Substitutions in a nanobody against a Magnetospirillum CBS domain-containing protein

The target is a CBS domain-containing protein from Magnetospirillum, possibly a single domain of it: MTVRSVLDAKTKGTGEVVSIRPDALVTEAAQLLARHRIGAVPVIEAGHLVGILSERDIVRALAHSPESLGKTRVRALMTPEVFVARETDALDAVLELMSTKRIRHLPVVDRDGVVIGIVTLGDVAWARERELES

The starting nanobody, numbered sequentially along its chain, is: EVQLVESGGGLVQAGGSLRLSCAASGRTDSIYSMGWFRQAPGKERTFVARILWSRDTTYYADSVKGRFTISRDNAKNTVYLQMNSLKPEDTAIYYCAAHVNRSPRRLRIYWGQGTQVTVSS

Folding the sequences together gives this model.
Amino acid sequence: MTVRSVLDAKTKGTGEVVSIRPDALVTEAAQLLARHRIGAVPVIEAGHLVGILSERDIVRALAHSPESLGKTRVRALMTPEVFVARETDALDAVLELMSTKRIRHLPVVDRDGVVIGIVTLGDVAWARERELES
Amino acid sequence: EVQLVESGGGLVQAGGSLRLSCAASGRTDSIYSMGWFRQAPGKERTFVARILWSRDTTYYADSVKGRFTISRDNAKNTVYLQMNSLKPEDTAIYYCAAHVNRSPRRLRIYWGQGTQVTVSS
């Protein structure tokens, strides 16, 4: 079983990726995370992944500079070195990567670096458990 | 490591043209796209254009569509930005960017030093 099967199960019928652009305000990112009930959002510009921004990043920024948060752009807080999965990756390999790097949210990209979805550690772990039961 | 060297910037009158070049060197085998960003005085860096390395798919910011053309020469590891019908608002430092897929499954962006483009009215 591969990452593609996990994505297909999650995105059934929609195909849209929740994302934000790097020039958006961090407050817009916070609203997006809250609305979709997700812990991280890929930062995409012109169809390509340029970073990732998490709730943890926003909380850290609020703790350090609360007065400036309302003017802060996503580009300033995002993590620009992003680990990714490919749609063809085996679940075992992805679970190992997420566990060893302590990653809860992993963008999925095609061979041209275009984000086609995002998986969580829970998604991958649950799908692998079902694979082993088969 | 990927190193990027931009060239071709300068001063030009409104309505004129410039051609920027960006040559990549080092570990270029994992580049999957290259592009251009720009930063006007007192503003944040914004996207201009990008081209995929494996095919001719291109992306442009709305503000430059129809005026700017991005192209590549894979043999020279070089990307070009042809800028026509230049306007004063195109004045900025133009940065080359290379998008690299690095093992273990990490995406990275490398930046050039920037080249100044000044468009006089």

All structures here are predictions, and every effect on binding is computed from them rather than measured.

The first trial makes the substitution L52R in the binder's CDR2, and the model rates the design less likely to bind. L52 rests against target D112. Arginine could in principle pair with that aspartate, but the variant has no reliable pose, so its contacts cannot explain the loss.

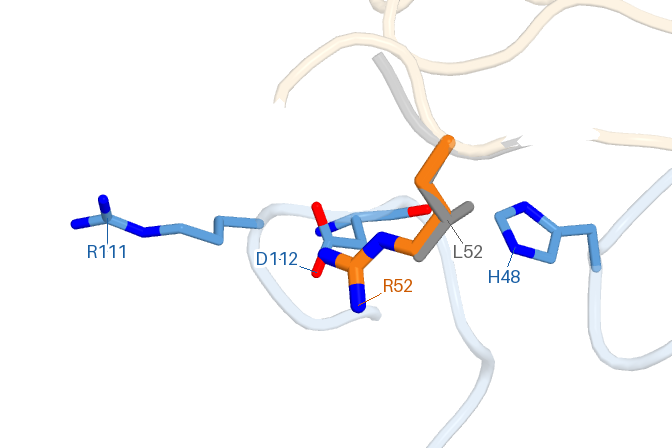
L52R laid onto the earlier design's pose near target H48, R111 and D112, with the old side chain gray, the new one orange and target residues blue. Only one of the repeated predictions is pictured each time, with dashes for its possible hydrogen bonds; some don't hold up in repeat predictions, and the text doesn't count them.

R50Y, also in CDR2, lowers the predicted chance of binding. R50 hydrogen bonds to the backbone of target A46 and lies against target H48. The tyrosine variant cannot be placed with confidence, perhaps because a rigid ring cannot copy arginine's flexible reach.

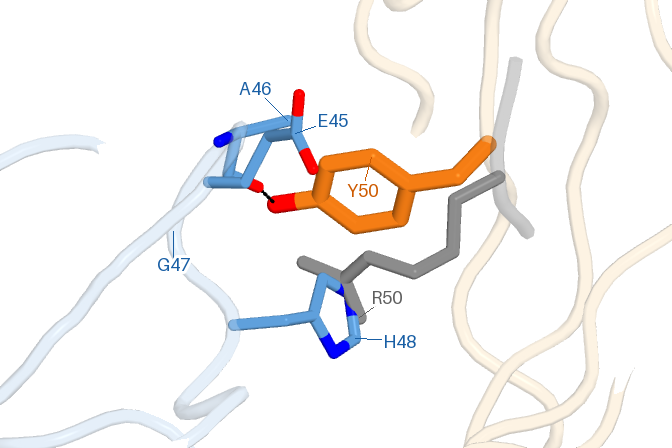
R50Y beside target E45, A46, G47 and H48.

With Y32Q in CDR1, the design is less likely to bind, by the model. Y32 packs against target D112 and G113, while glutamine leaves the pose uncertain. The broad aromatic face probably covers this target loop better than a slim amide can.

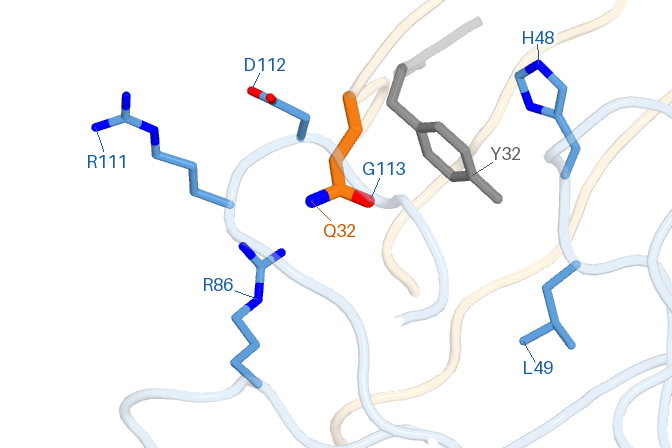
Y32Q with nearby target residues, including R111, D112 and G113.

R50H makes binding less likely in the prediction. Arginine's contacts with target A46 and H48 again give way to an unsettled pose. Histidine is shorter and mostly neutral, so both ring substitutions suggest a need for length, positive charge or both.

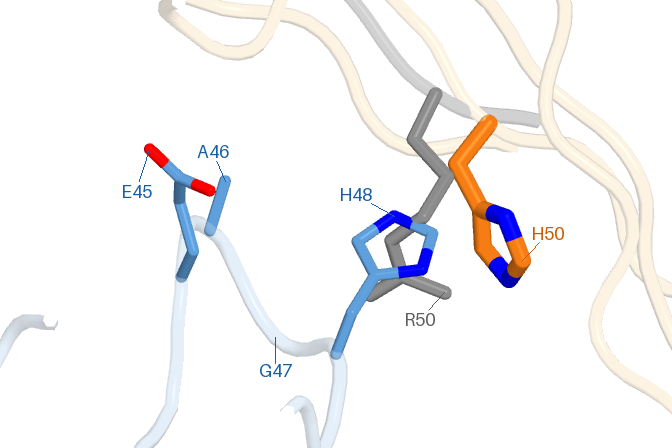
R50H beside target E45, A46, G47 and H48.

In CDR3, R106F leaves the nanobody less likely to bind, by the model. R106 lies against target E81 and F83 and forms a salt bridge with E81, although it also sits near the positive target K101. Phenylalanine yields no dependable pose, suggesting that the salt bridge is worth more than relief from that repulsion.

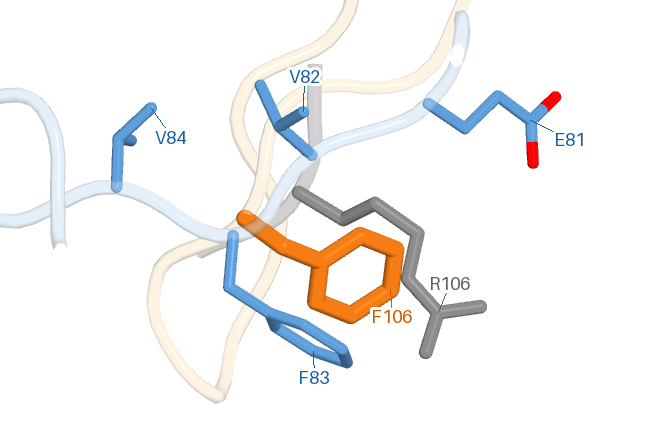
R106F beside target E81, V82, F83 and V84.

N101D + R106Y, both in CDR3, is predicted to be less likely to bind. N101 hydrogen bonds to target R86, which an aspartate might attract, but tyrosine cannot keep the salt bridge to target E81. The new pose is uncertain, and the two effects cannot be separated.

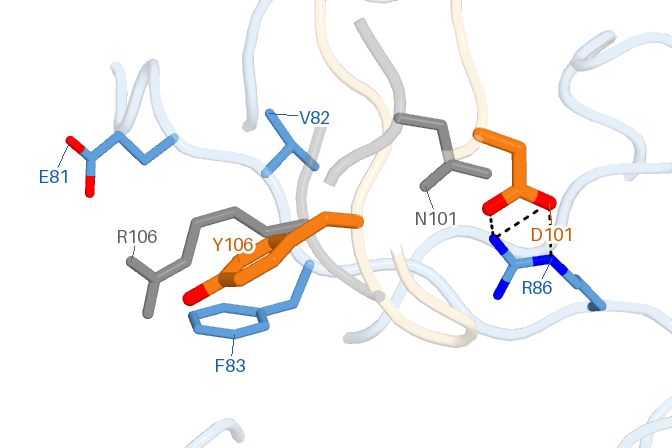
N101D + R106Y with target E81, V82, F83 and R86.

L52M makes the design more likely to bind, by the model, and replaces the start as the best design so far. Methionine packs against target D112 as leucine does, but the pose shifts. Binder R50 gains a hydrogen bond to the D112 backbone, binder R102 meets target E81, and binder R45 approaches the like-charged target R75. Binder S54 loses its hydrogen bond to D112, and binder R105 stops packing against target V84 and D89. The flexible, unbranched methionine may allow a better overall seating.

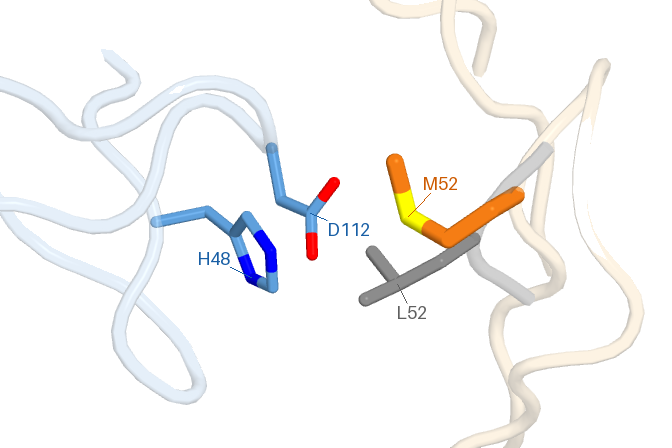
L52M beside target H48 and D112.

On this new background, R55S in CDR2 makes predicted binding far less likely. R55 forms a salt bridge with target D112 and leans on target R111 despite their shared charge. Serine gives no trustworthy pose and is probably too short to replace either contact.

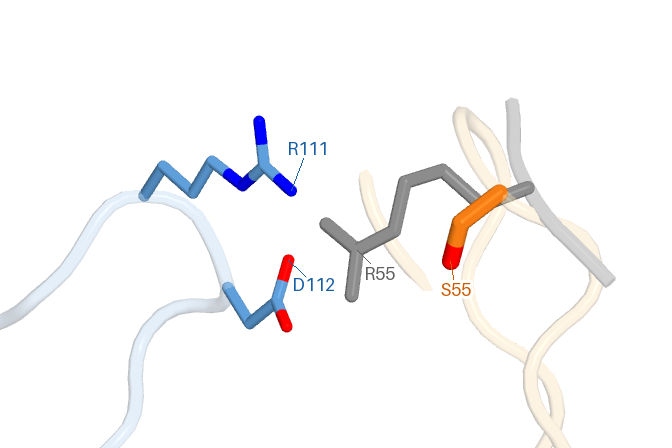
R55S laid onto the earlier design's pose, near target R111 and D112.

R55Y is less likely to bind than the best design so far, by the model. Tyrosine packs against target R111 and D112 and offers D112 a hydrogen bond in place of the salt bridge. The loss is smaller than with serine, suggesting that size and hydrogen bonding recover part of what arginine supplies.

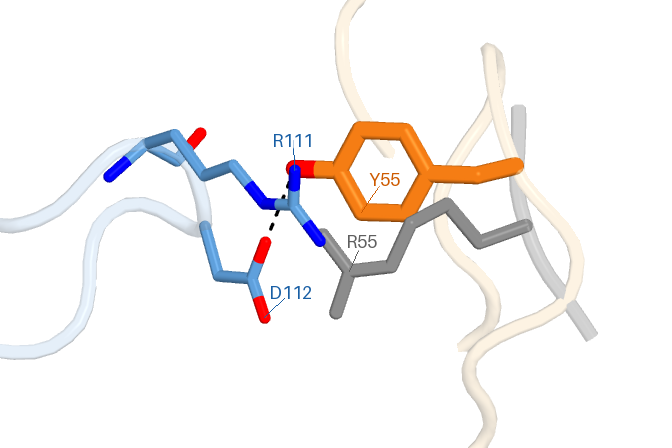
R55Y beside target R111 and D112.

The model finds binding less likely after Y59E in CDR2. Y59 only grazes target D112, and the variant's placement is uncertain. Such a light contact explains little, though glutamate near an aspartate could be repelled.

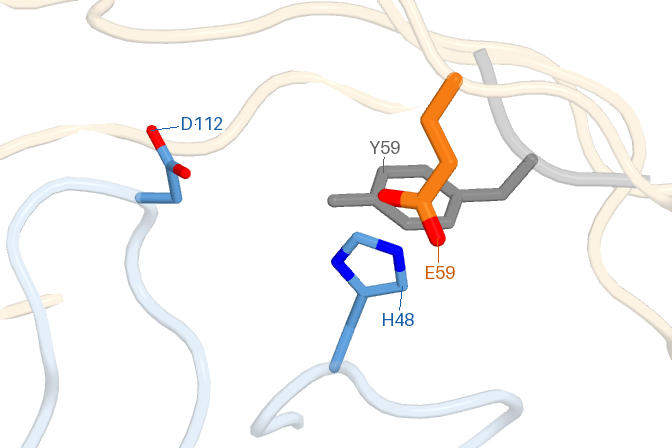
Y59E beside target H48 and D112.

R106K + I109F, in CDR3, raises the modelled likelihood of binding, and both are carried forward with L52M. Lysine keeps arginine's packing against target E81 and F83 and its salt bridge to E81. Where I109 touches only target V50, the larger F109 also reaches target H48. Elsewhere, binder R108 gains a salt bridge to E81, binder H99 hydrogen bonds to the backbone of target L49, and binder E1 comes near the like-charged E81. Neither substitution is tested alone, so the credit belongs to the pair.

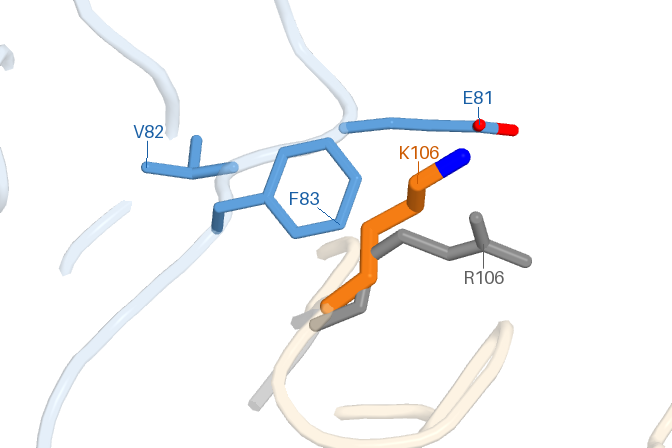
R106K beside target E81, V82 and F83.

H99L in CDR3 is more likely to bind, by the model, and joins the best design so far. Leucine gives up histidine's hydrogen bond to target L49 and merely brushes target G113, so local contacts do not explain the gain. Binder E1 no longer sits near target E81, which may ease a repulsion.

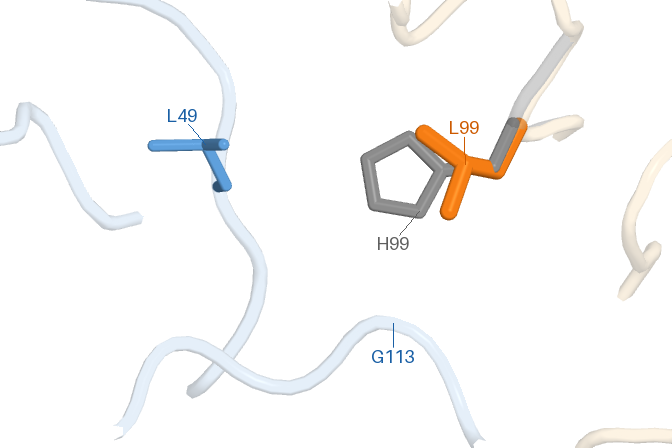
H99L beside target L49 and G113.

N101R makes the design much less likely to bind in the prediction. In this background, neither asparagine nor arginine holds a steady contact with the target. Binder R102 loses its packing against target E81, while binder R45 leaves target R75. The harm may be indirect, with a bulky charged residue disturbing an already basic CDR3.

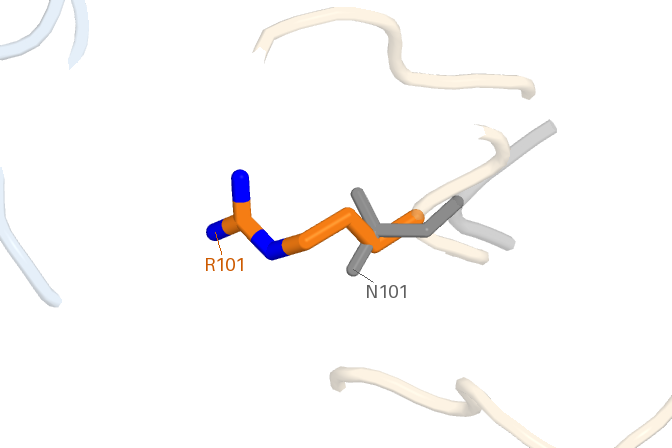
N101R, with no target residue close enough to be drawn.

R50Y, now made in the updated design, sharply lowers the computed chance of binding. Here R50 packs against target H48 and hydrogen bonds to both H48 and the backbone of target D112. Tyrosine again gives no reliable pose, plausibly because it cannot link these separate stretches of the target as arginine's forked tip does.

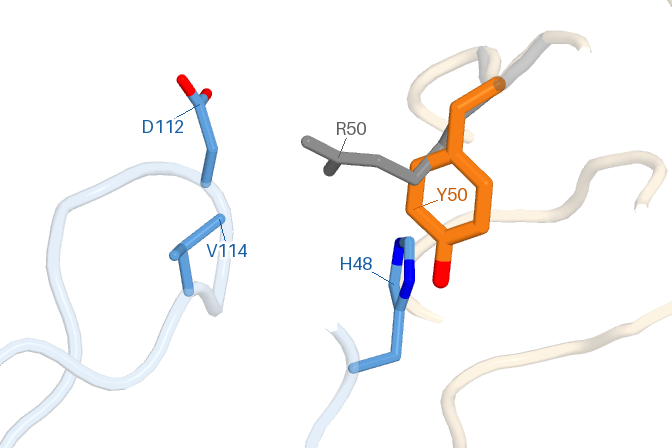
R50Y laid onto the earlier design's pose, near target H48, D112 and V114.

L107I in CDR3 leaves the design about as likely to bind, by the model, and is not kept. Both residues pack against target V84 and make a backbone-to-backbone hydrogen bond with target V82. That bond uses no side-chain atoms, and either aliphatic shape seems adequate for the packing.

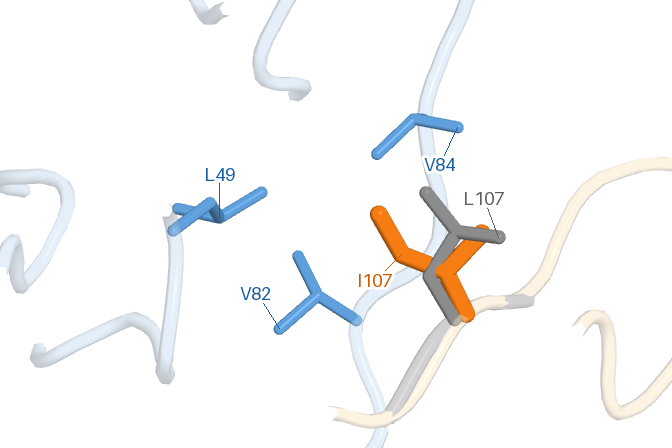
L107I beside target L49, V82 and V84.

With M52R + N101R, predicted binding becomes far less likely. M52 rests on target D112 and N101 has no stable partner, while the double variant cannot be placed reliably. Arginine at each position has already been unfavorable alone, so both may contribute.

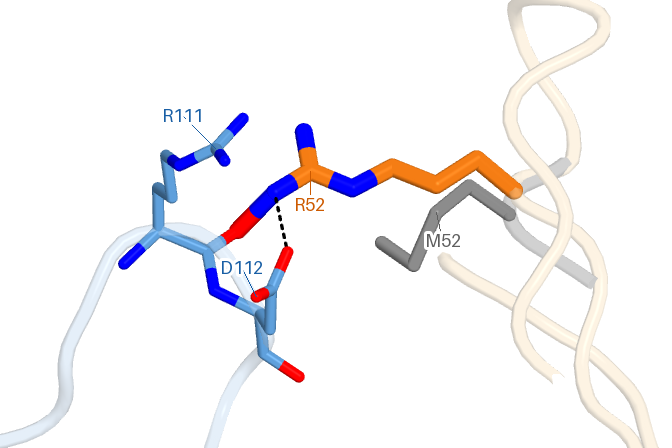
M52R beside target R111 and D112.

N101R + L107I is much less likely to bind, by the model. I107 retains the contacts with target V82 and V84 and adds target L49, but position 101 still finds no steady partner, and binder R108 loses its salt bridge to target E81. Since L107I alone changes little and N101R alone costs a great deal, the arginine is the probable cause.

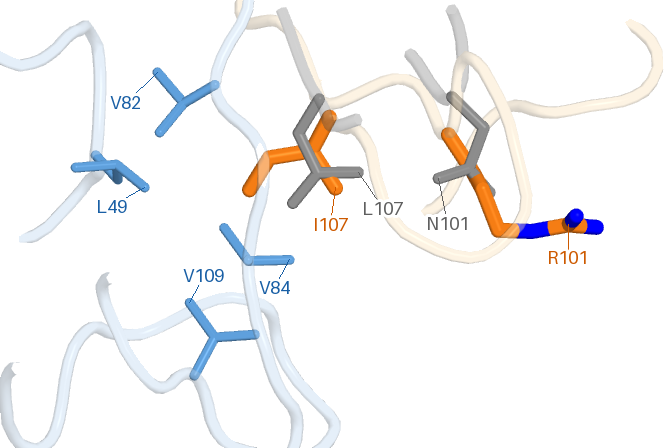
N101R + L107I with target L49, V82, V84 and V109.

R102G in CDR3 makes binding far less likely in the model. R102 lies against target E81 and forms a salt bridge with it. Glycine removes that side chain and may also loosen the loop, either of which could explain why no clear pose emerges.

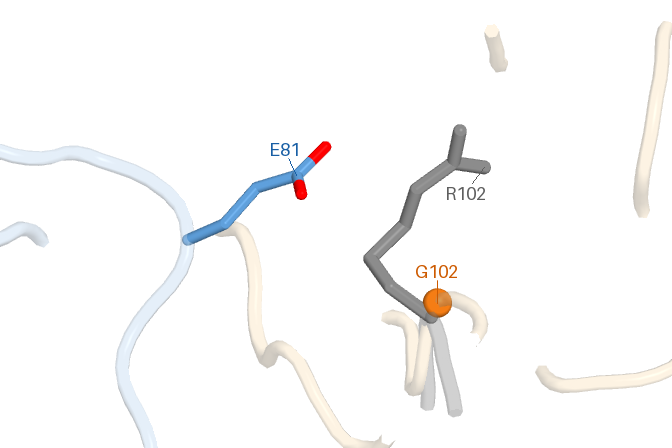
R102G laid onto the earlier design's pose, near target E81.

The best design overall carries L52M + H99L + R106K + I109F. By the model it is far more likely to bind than the start, although its interface is predicted with only moderate confidence.

Its sequence is: EVQLVESGGGLVQAGGSLRLSCAASGRTDSIYSMGWFRQAPGKERTFVARIMWSRDTTYYADSVKGRFTISRDNAKNTVYLQMNSLKPEDTAIYYCAALVNRSPRKLRFYWGQGTQVTVSS

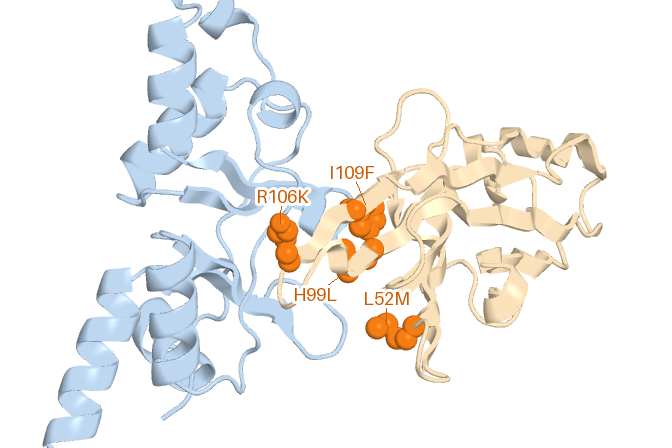
The whole final complex, with the target pale blue, the binder pale orange and the side chains that differ from the start as orange spheres.

Against this target, the predictions favor positive side chains placed where they meet acidic partners. Binder R102, K106 and R108 gather around target E81, while binder R55 pairs with target D112, binder R105 with target D89, and binder R45 with target E45. CDR3 also lies along the target's main chain, with backbone hydrogen bonds from binder R105 to target V84 and from binder L107 to target V82. Leucine and isoleucine serve about equally at 107.

Around target H48 and the target's R111 to G113 loop, the favored binder has arginine at 50, tyrosines at 32 and 59, and a flexible, neutral methionine at 52. Leucine is preferred to histidine at binder position 99, and phenylalanine at 109, covering target H48 and V50, is favored together with lysine at 106. The predictions argue against removing the binder's positive charge at 50, 55, 102 or 106, trading its ring at 32 for glutamine, or putting glutamate at 59. They also disfavor arginine at 52 and 101, so positive charge appears to help only in the positions that suit it.